# Substitutions in a minibinder designed against the lipoprotein Blc

Blc is a bacterial outer membrane lipoprotein of the lipocalin family. The site addressed by this 65-residue minibinder lay mainly toward the target's C-terminus, on a helix and the loops around it.

Target sequence: MRTGTLPALAAGFAALLLAACSTQRLTPIATVAHVDLPRFMGKWYVIAAIPTFIDKNAYDAVESYRLRADGTIGTTYTFRKGGFDGAVETLRPRGWVVDHASNARWAMQFIWPIKAQYLIAYLSKDYGETIVARDARDYVWIMARTPAISVGEYRRLRHIVATFGYDTSKLRLYPQRWPAPPIPAAPA

Starting binder sequence: DEEDNLSIVVDKDDPEDLEDLRELIRELREDKEASGKSSRRYRIYLKRKDKKTGKWIYKEITITV

The two are predicted to dock like this:
């Protein structure tokens, strides 16, 4: 039995519906042609995003996917709020593959009955970097298998996000802690 | 007004990485001007391979655009 009537969740729910019904129609974002789902599973570090209200101050954000026996996607999204020493948040939305020909169009449900669009719009050949986008151009995630990427890779991925029609000035880099932490520096 | 952490690294001994960093800074300034936003600070990591140990040495730097 489900009781999901919270004012904040209702506001988020209405905002998603209104974006989908916008009078300014945006060209659908093309997904990658095919995703090997078992290979796509596992851990993805969020490098940068245009964030939702849920994760806009996230540190060490990691999204992990697991393919379930019933064909749905088990998702675990963890992050620390407000700093590397912040409280850990854990979200476990459900995912459905909507287009089985490509495996690149998913629906993600954080709260019943809303299923949010997730498009795998870019995926590197080695499955090391991906961009998850939405036709509404409201949110986007740049994710990698490592907690950091080279500056050249980031420039390339940022440019791809721009080609999808996003406002790249809204992109925020997501802080990731490394195995060997950087030395805190005095201002130059 | 916002401080952004970059989850990117630059190999300071790689000329292509240095050129990519210069280009990134130019692109970030263009985005700031187009959006009308205030100055922003970005933290990135410089890396260098220690020739004695073969291990990477990292240093954080701040870029203001």
């Amino acid at each position: 039995m489900r009781t999901g009537t919270l004012p904040a969740l209702a506001a988020g729910f209405a905002a998603l519906l209104l974006a989908a019904c916008s009078t300014q129609r945006l060209t659908p974002i093309a997904t990658v042609a095919h995703v090997d789902l078992p290979r796509f599973m596992g851990k993805w570090y969020v490098i940068a995003a245009i964030p939702t209200f849920i994760d806009k101050n996230a540190y060490d954000a990691v999204e992990s996917y697991r393919l379930r026996a019933d064909g749905t996607i088990g998702t675990t999204y963890t992050f620390r709020k407000g700093g590397f020493d912040g409280a850990v948040e854990t979200l476990r939305p459900r995912g459905w593959v909507v287009d089985h020909a490509s495996n690149a169009r998913w629906a993600m449900q954080f709260i019943w009955p809303i299923k949010a669009q997730y498009l795998i719009a870019y995926l590197s050949k080695d499955y090391g970097e991906t961009i998850v986008a939405r036709d509404a151009r409201d949110y986007v995630w740049i994710m990698a298998r490592t907690p950091a990427i080279s500056v050249g890779e980031y420039r390339r991925l940022r440019h791809i996000v721009a080609t999808f029609g996003y406002d790249t000035s809204k992109l925020r880099l997501y802080p990731q802690r490394w195995p060997a932490p950087p030395i805190p520096a005095a201002p130059a | 007004d916002e401080e952004d952490n970059l989850s990117i690294v630059v190999d300071k001994d790689d000329p292509e990485d240095l050129e990519d960093l210069r280009e990134l800074i130019r692109e970030l300034r263009e985005d700031k001007e187009a959006s009308g936003k205030s100055s922003r600070r970005y933290r990135i990591y410089l890396k260098r391979k220690d020739k004695k140990t073969g291990k990477w040495i990292y240093k954080e730097i701040t870029i203001t655009v």

All structures and binding outcomes described here were computationally predicted, and none was measured.

In the starting design, the first lead, binder S7 and V9 formed backbone hydrogen bonds along target I149 and V151. The binder's helix laid L24 against target V151, Y154 and R155, while its acidic D20, E27 and D31 paired with target R155 or R158. Binder Y45 and Y58, on the second and third strands, rested against target W178.

## 1. N5I+L6E

N5I+L6E, in the binder's N-terminal loop, reduced predicted binding. I5 reached target A148, while E6 exchanged the leucine's contact with target L173 for packing against P175 and a backbone hydrogen bond to Q176. The binder shifted, and its Y45 and Y58 both left target W178. These losses may have outweighed the new contacts.

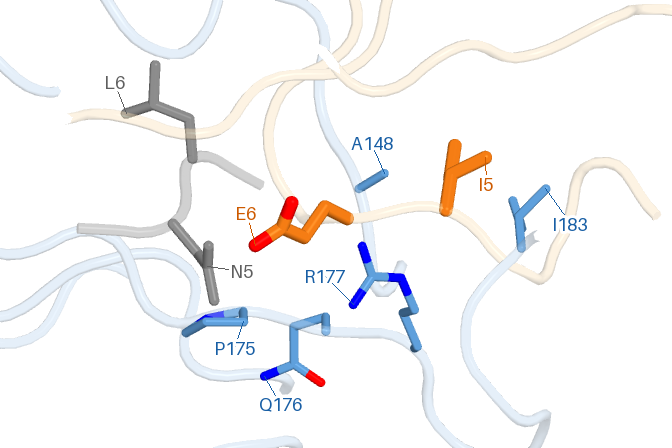
N5I+L6E near target A148, P175 and Q176, with the old binder overlaid on the new pose (old side chains gray, new ones orange, target residues blue). Dashes in these pictures mark polar contacts in a single prediction; the description keeps to bonds found in a majority of the models.

## 2. L6G+D17E+L24I+Y42F

Predicted binding was reduced by L6G+D17E+L24I+Y42F. G6 had no side chain to set against target L173, and E17 in the helix only grazed target V151, where the aspartate had packed. I24 kept the leucine's partners, and F42 remained peripheral. Poorer packing was a plausible cause, although no single substitution could be blamed.

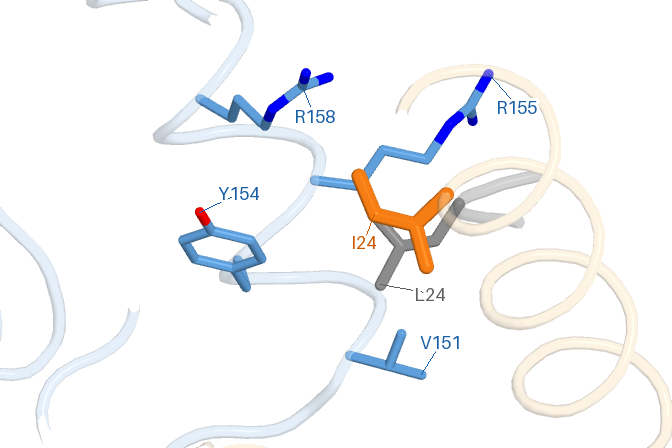
L24I beside target V151, Y154, R155 and R158.

## 3. L28E+K37R

The L28E+K37R mutant had reduced predicted binding. In the binder helix, E28 formed a salt bridge with target R158, which the leucine had only brushed, while loop residue 37 stayed at the fringe of target S169. The contacts did not explain the decline.

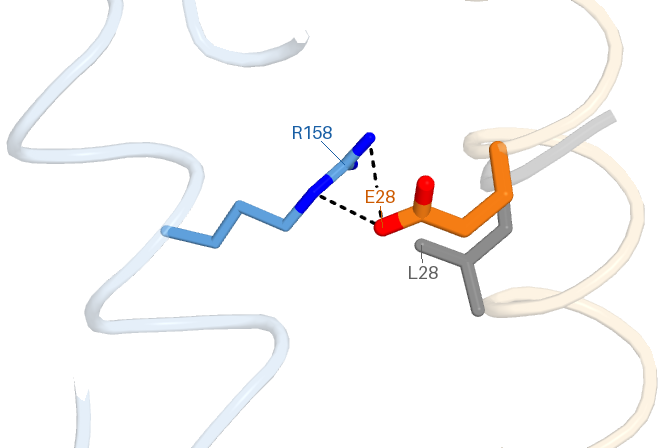
L28E next to target R158.

## 4. L6D+I8Q+L21V+E23A

With L6D+I8Q+L21V+E23A, predicted binding was greatly reduced, and no reliable complex was obtained. In the current lead, L6 had met target L173, I8 had covered target V151 and Y154, and helix residues L21 and E23 had touched target V151 and R155, respectively. Making the first pair polar and shortening the second probably stripped away much of this packing.

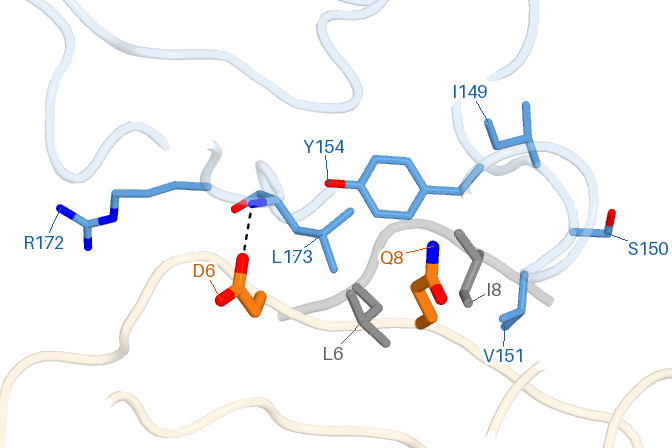
L6D+I8Q with target V151, Y154 and L173.

## 5. L28Q

L28Q alone greatly reduced predicted binding. The binder could no longer be placed with confidence, even though the leucine had made only a glancing contact with target R158. Both mutants with a polar residue here fared poorly, suggesting that leucine helped hold the binder's helix in position. The salt bridge from E28 may have offered partial compensation that glutamine could not.

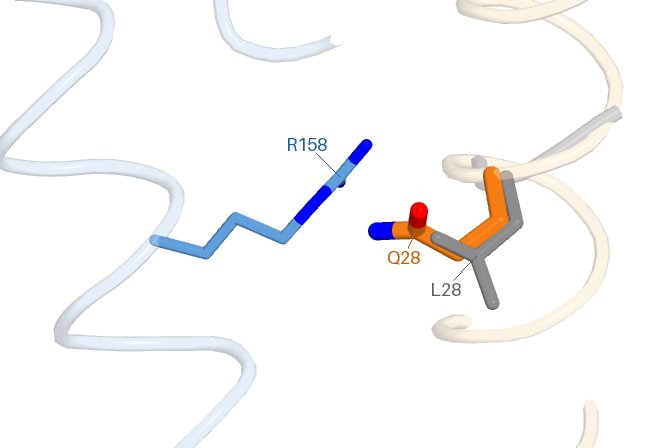
L28Q near target R158, with the mutant superimposed on the earlier pose.

## 6. N5Q+V9I+S35Q+K37E

N5Q+V9I+S35Q+K37E improved predicted binding, and this mutant became the current lead. On the first strand, I9 preserved the backbone pairing and added contact with target A148. Q35 in the helix reached farther than serine, hydrogen bonding to target S169 and lying against K170. The charge reversal at loop position 37 produced a salt bridge with target R172, while Q5 stayed marginal. Any of these gains could have contributed, as none was tested alone.

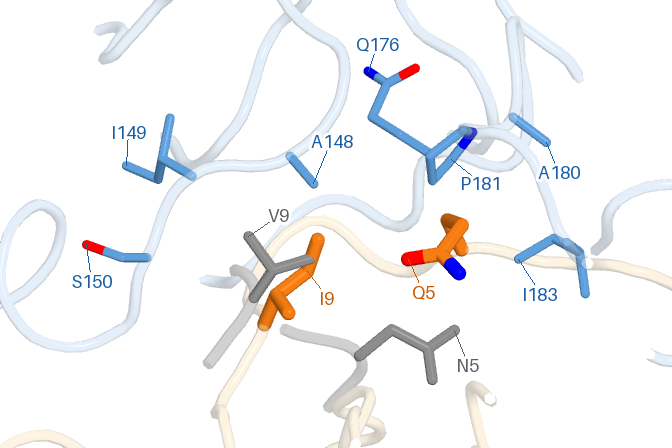
N5Q+V9I with target A148, I149 and Q176.

## 7. R40I

Predicted binding was reduced by R40I, on the binder's second strand. The arginine had hydrogen bonded to the backbone of target S169 while sitting near the like charge of target R172. Isoleucine made no lasting contact with Blc, so losing the polar side chain apparently cost more than any relief from repulsion gained.

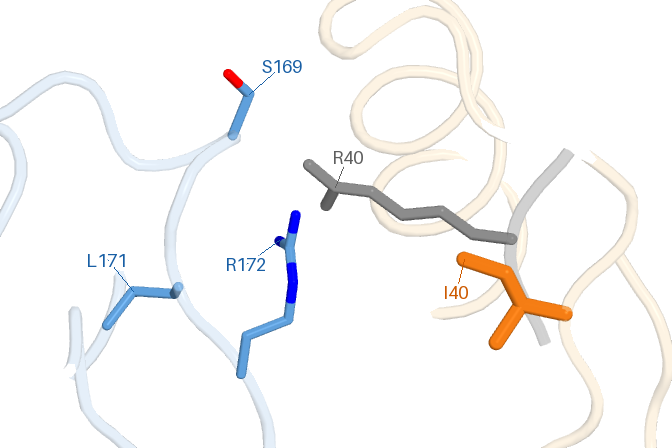
R40I near target S169, L171 and R172.

## 8. L6F+E27M+Q35E+E37D

The combination L6F+E27M+Q35E+E37D sharply reduced predicted binding and left the binding mode unresolved. M27 lacked the charge that had engaged target R155 and R158, E35 replaced the amide bonded to target S169, and D37 shortened the reach toward target R172. F6 added bulk to the N-terminal loop. Disrupted polar pairing was one possible explanation.

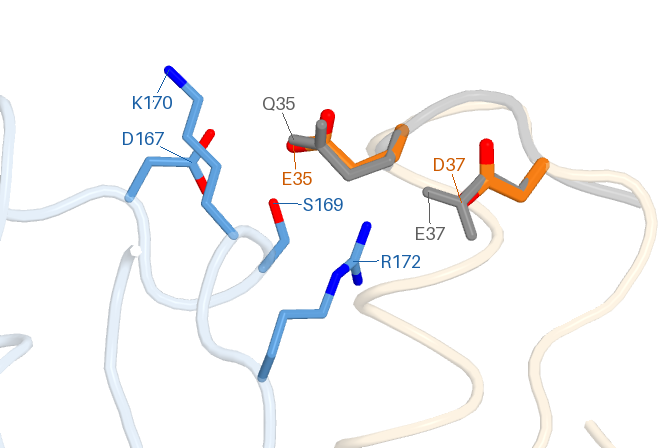
Q35E+E37D near target S169, K170 and R172, with the mutant superimposed on the earlier pose.

## 9. S7G

S7G greatly improved predicted binding and was carried forward. Serine in this binder loop had hydrogen bonded to the backbones of target I47 and Y174, whereas glycine kept only the backbone pairing with target I149. The binder shifted, gaining packing of D4 on target P175, I9 on target I149 and E27 on target R158, although its L24 and D31 lost some contacts. Glycine's small size and backbone freedom may have let the loop and adjoining strand settle more favorably.

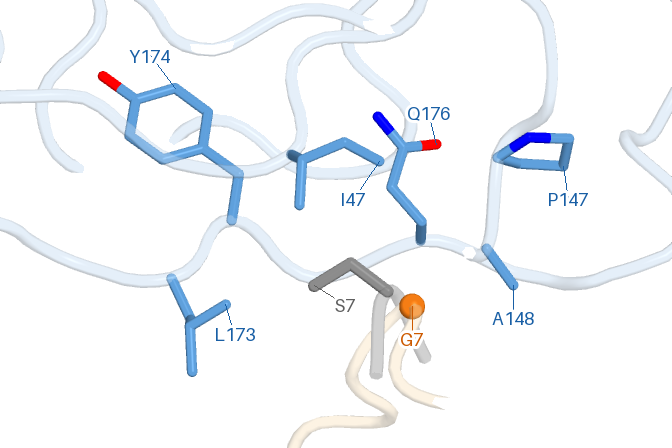
S7G among target I47, A148, Y174 and Q176.

## 10. L6V+Y58W

Predicted binding improved with L6V+Y58W, and both substitutions entered the current lead. Each position kept its partner, V6 against target L173 and W58 against target W178. Elsewhere, binder L28 now met target L173, L24 regained target R155, and D31 switched its salt bridge from target R172 back to R158. A stiffer, branched loop residue or a broader aromatic ring may have refined the fit, but their effects were not separated.

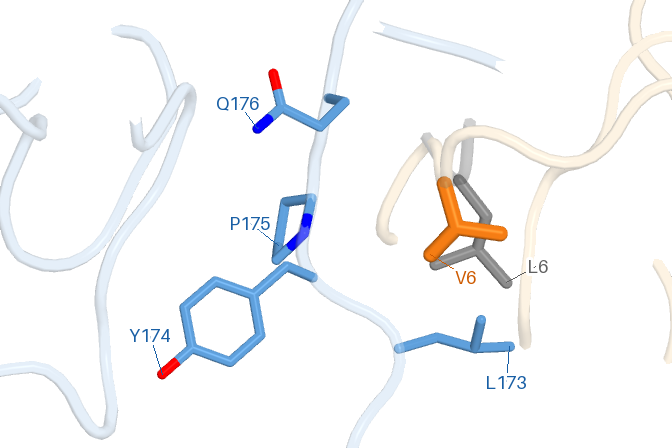
L6V beside target L173, Y174, P175 and Q176.

## 11. D20T+L24I+Q35L+R40Y

D20T+L24I+Q35L+R40Y caused a large reduction in predicted binding, with no dependable model of the complex. T20 could not retain the salt bridge to target R155, nor L35 a side-chain hydrogen bond to target S169. I24 reshaped a central hydrophobic contact, and Y40 replaced the arginine near target R172. The share due to each remained unknown.

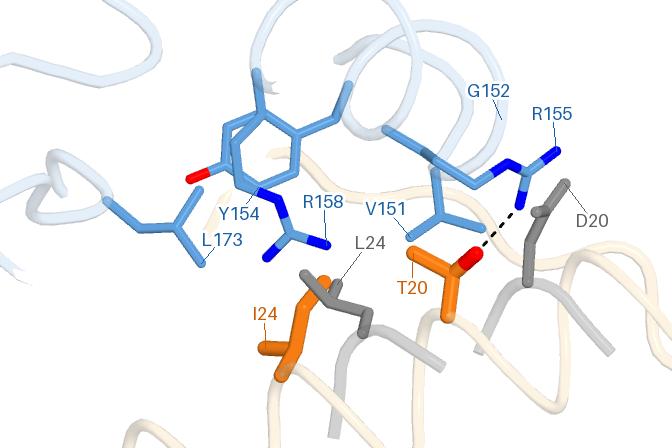
D20T+L24I with target V151, G152, Y154 and R155.

## 12. K32R+Y45S

K32R+Y45S left predicted binding essentially unchanged, and the current lead was retained. Helix position 32 had no persistent target contact with either side chain. Y45 had packed against target A148 and W178 and hydrogen bonded to the W178 backbone, whereas S45 scarcely reached that residue. The tyrosine thus appeared dispensable, perhaps because binder W58 also covered target W178.

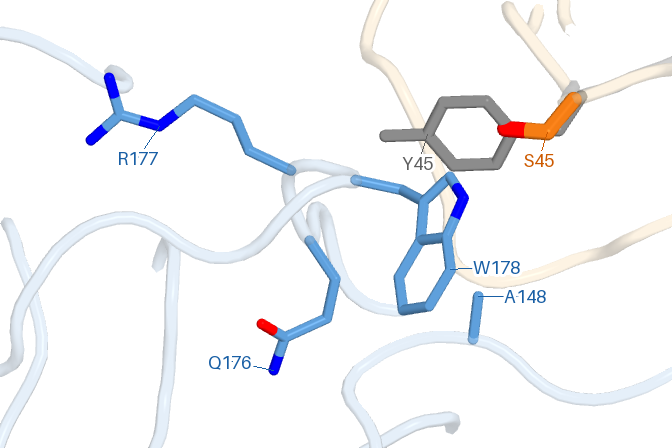
Y45S near target A148 and W178.

## 13. D20N

Predicted binding was about the same with D20N, which was not adopted. Asparagine maintained the helix's packing against target V151, G152 and R155, and replaced the salt bridge to R155 with a hydrogen bond. Shape and polar contact seemed to matter more here than formal charge.

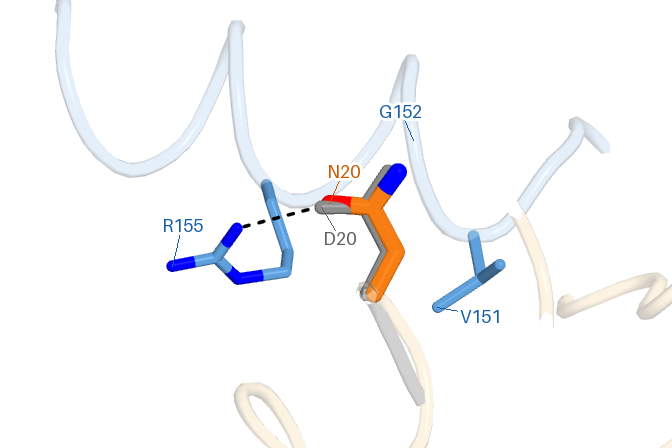
D20N beside target V151, G152 and R155.

## 14. V6D+L24D+E27D+D31W

The V6D+L24D+E27D+D31W mutant showed greatly reduced predicted binding, and its position on Blc was uncertain. Aspartates replaced the hydrophobic residues facing target L173, V151 and Y154, where burying charge would probably be costly. Shortening binder E27 and replacing D31 with a bulky neutral ring may also have undone the pairing with target R155 and R158.

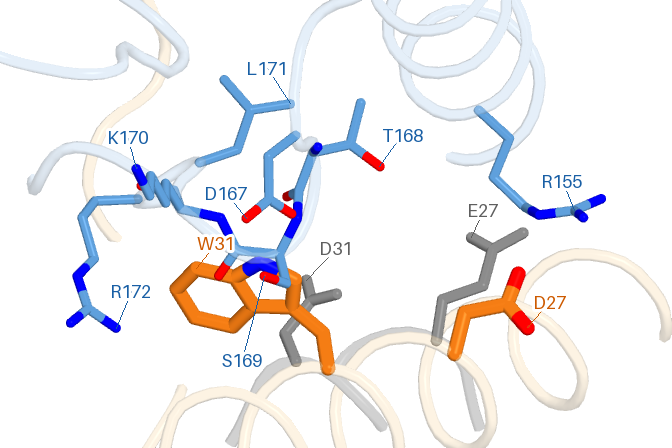
E27D+D31W near target R155, S169 and R172, with the mutant superimposed on the earlier pose.

## 15. E2A+D4N+V10Y+D20E

Predicted binding was strongly reduced by E2A+D4N+V10Y+D20E. N4 lost the aspartate's hydrogen bond to target Y59 and its packing against P175, and Y10 on the first strand failed to keep the valine's contact with target V151. Position 2 remained unengaged, and E20 preserved its predecessor's interactions. The contacts therefore pointed to positions 4 and 10, without isolating either.

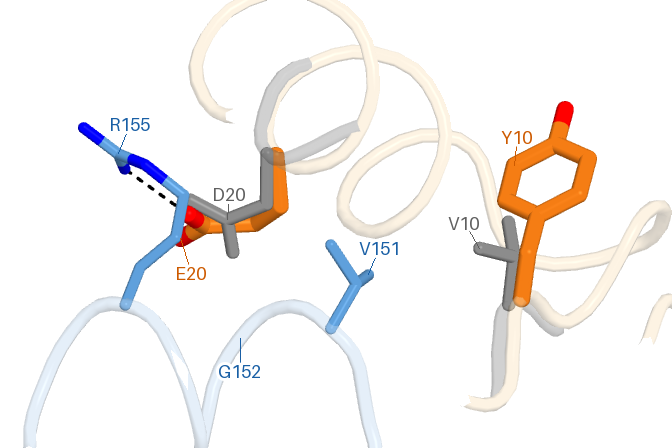
V10Y+D20E with target V151, G152 and R155.

## Final design and interface preferences

The best design was mutant 10, which carried N5Q+L6V+S7G+V9I+S35Q+K37E+Y58W relative to the start. Its predicted binding was greatly improved, and its interface was modelled with confidence.

Final binder sequence: DEEDQVGIIVDKDDPEDLEDLRELIRELREDKEAQGESSRRYRIYLKRKDKKTGKWIWKEITITV

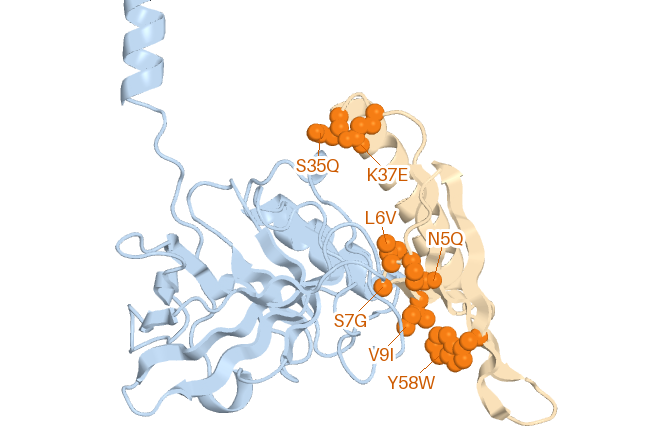
The final complex, with Blc in pale blue, the binder in pale orange and side chains that differ from the start as orange spheres.

The predictions favored a binder whose backbone paired with target I149 and V151, with glycine at position 7 giving the only gain traced to a single substitution. Around this pairing, aliphatic side chains at binder positions 6, 8, 9, 10, 24 and 28 covered target A148, I149, V151, Y154 and L173, and an aromatic ring at 58 met target W178.

At the edges, the favored design set acids at 27, 31 and 37 against target R155, R158 and R172, glutamine at 35 against target S169, and aspartate at 4 against target Y59. Binder position 20 accepted aspartate or asparagine, position 45 appeared tolerant, and arginine was preferred to isoleucine at 40.

The predictions disfavored polar replacements for binder L28, even when a salt bridge resulted. On the less direct evidence of combined substitutions, they also argued against polar or bulky residues at the aliphatic positions, and against removing or shortening the acids at 27, 31 and 37 that faced the target's arginines.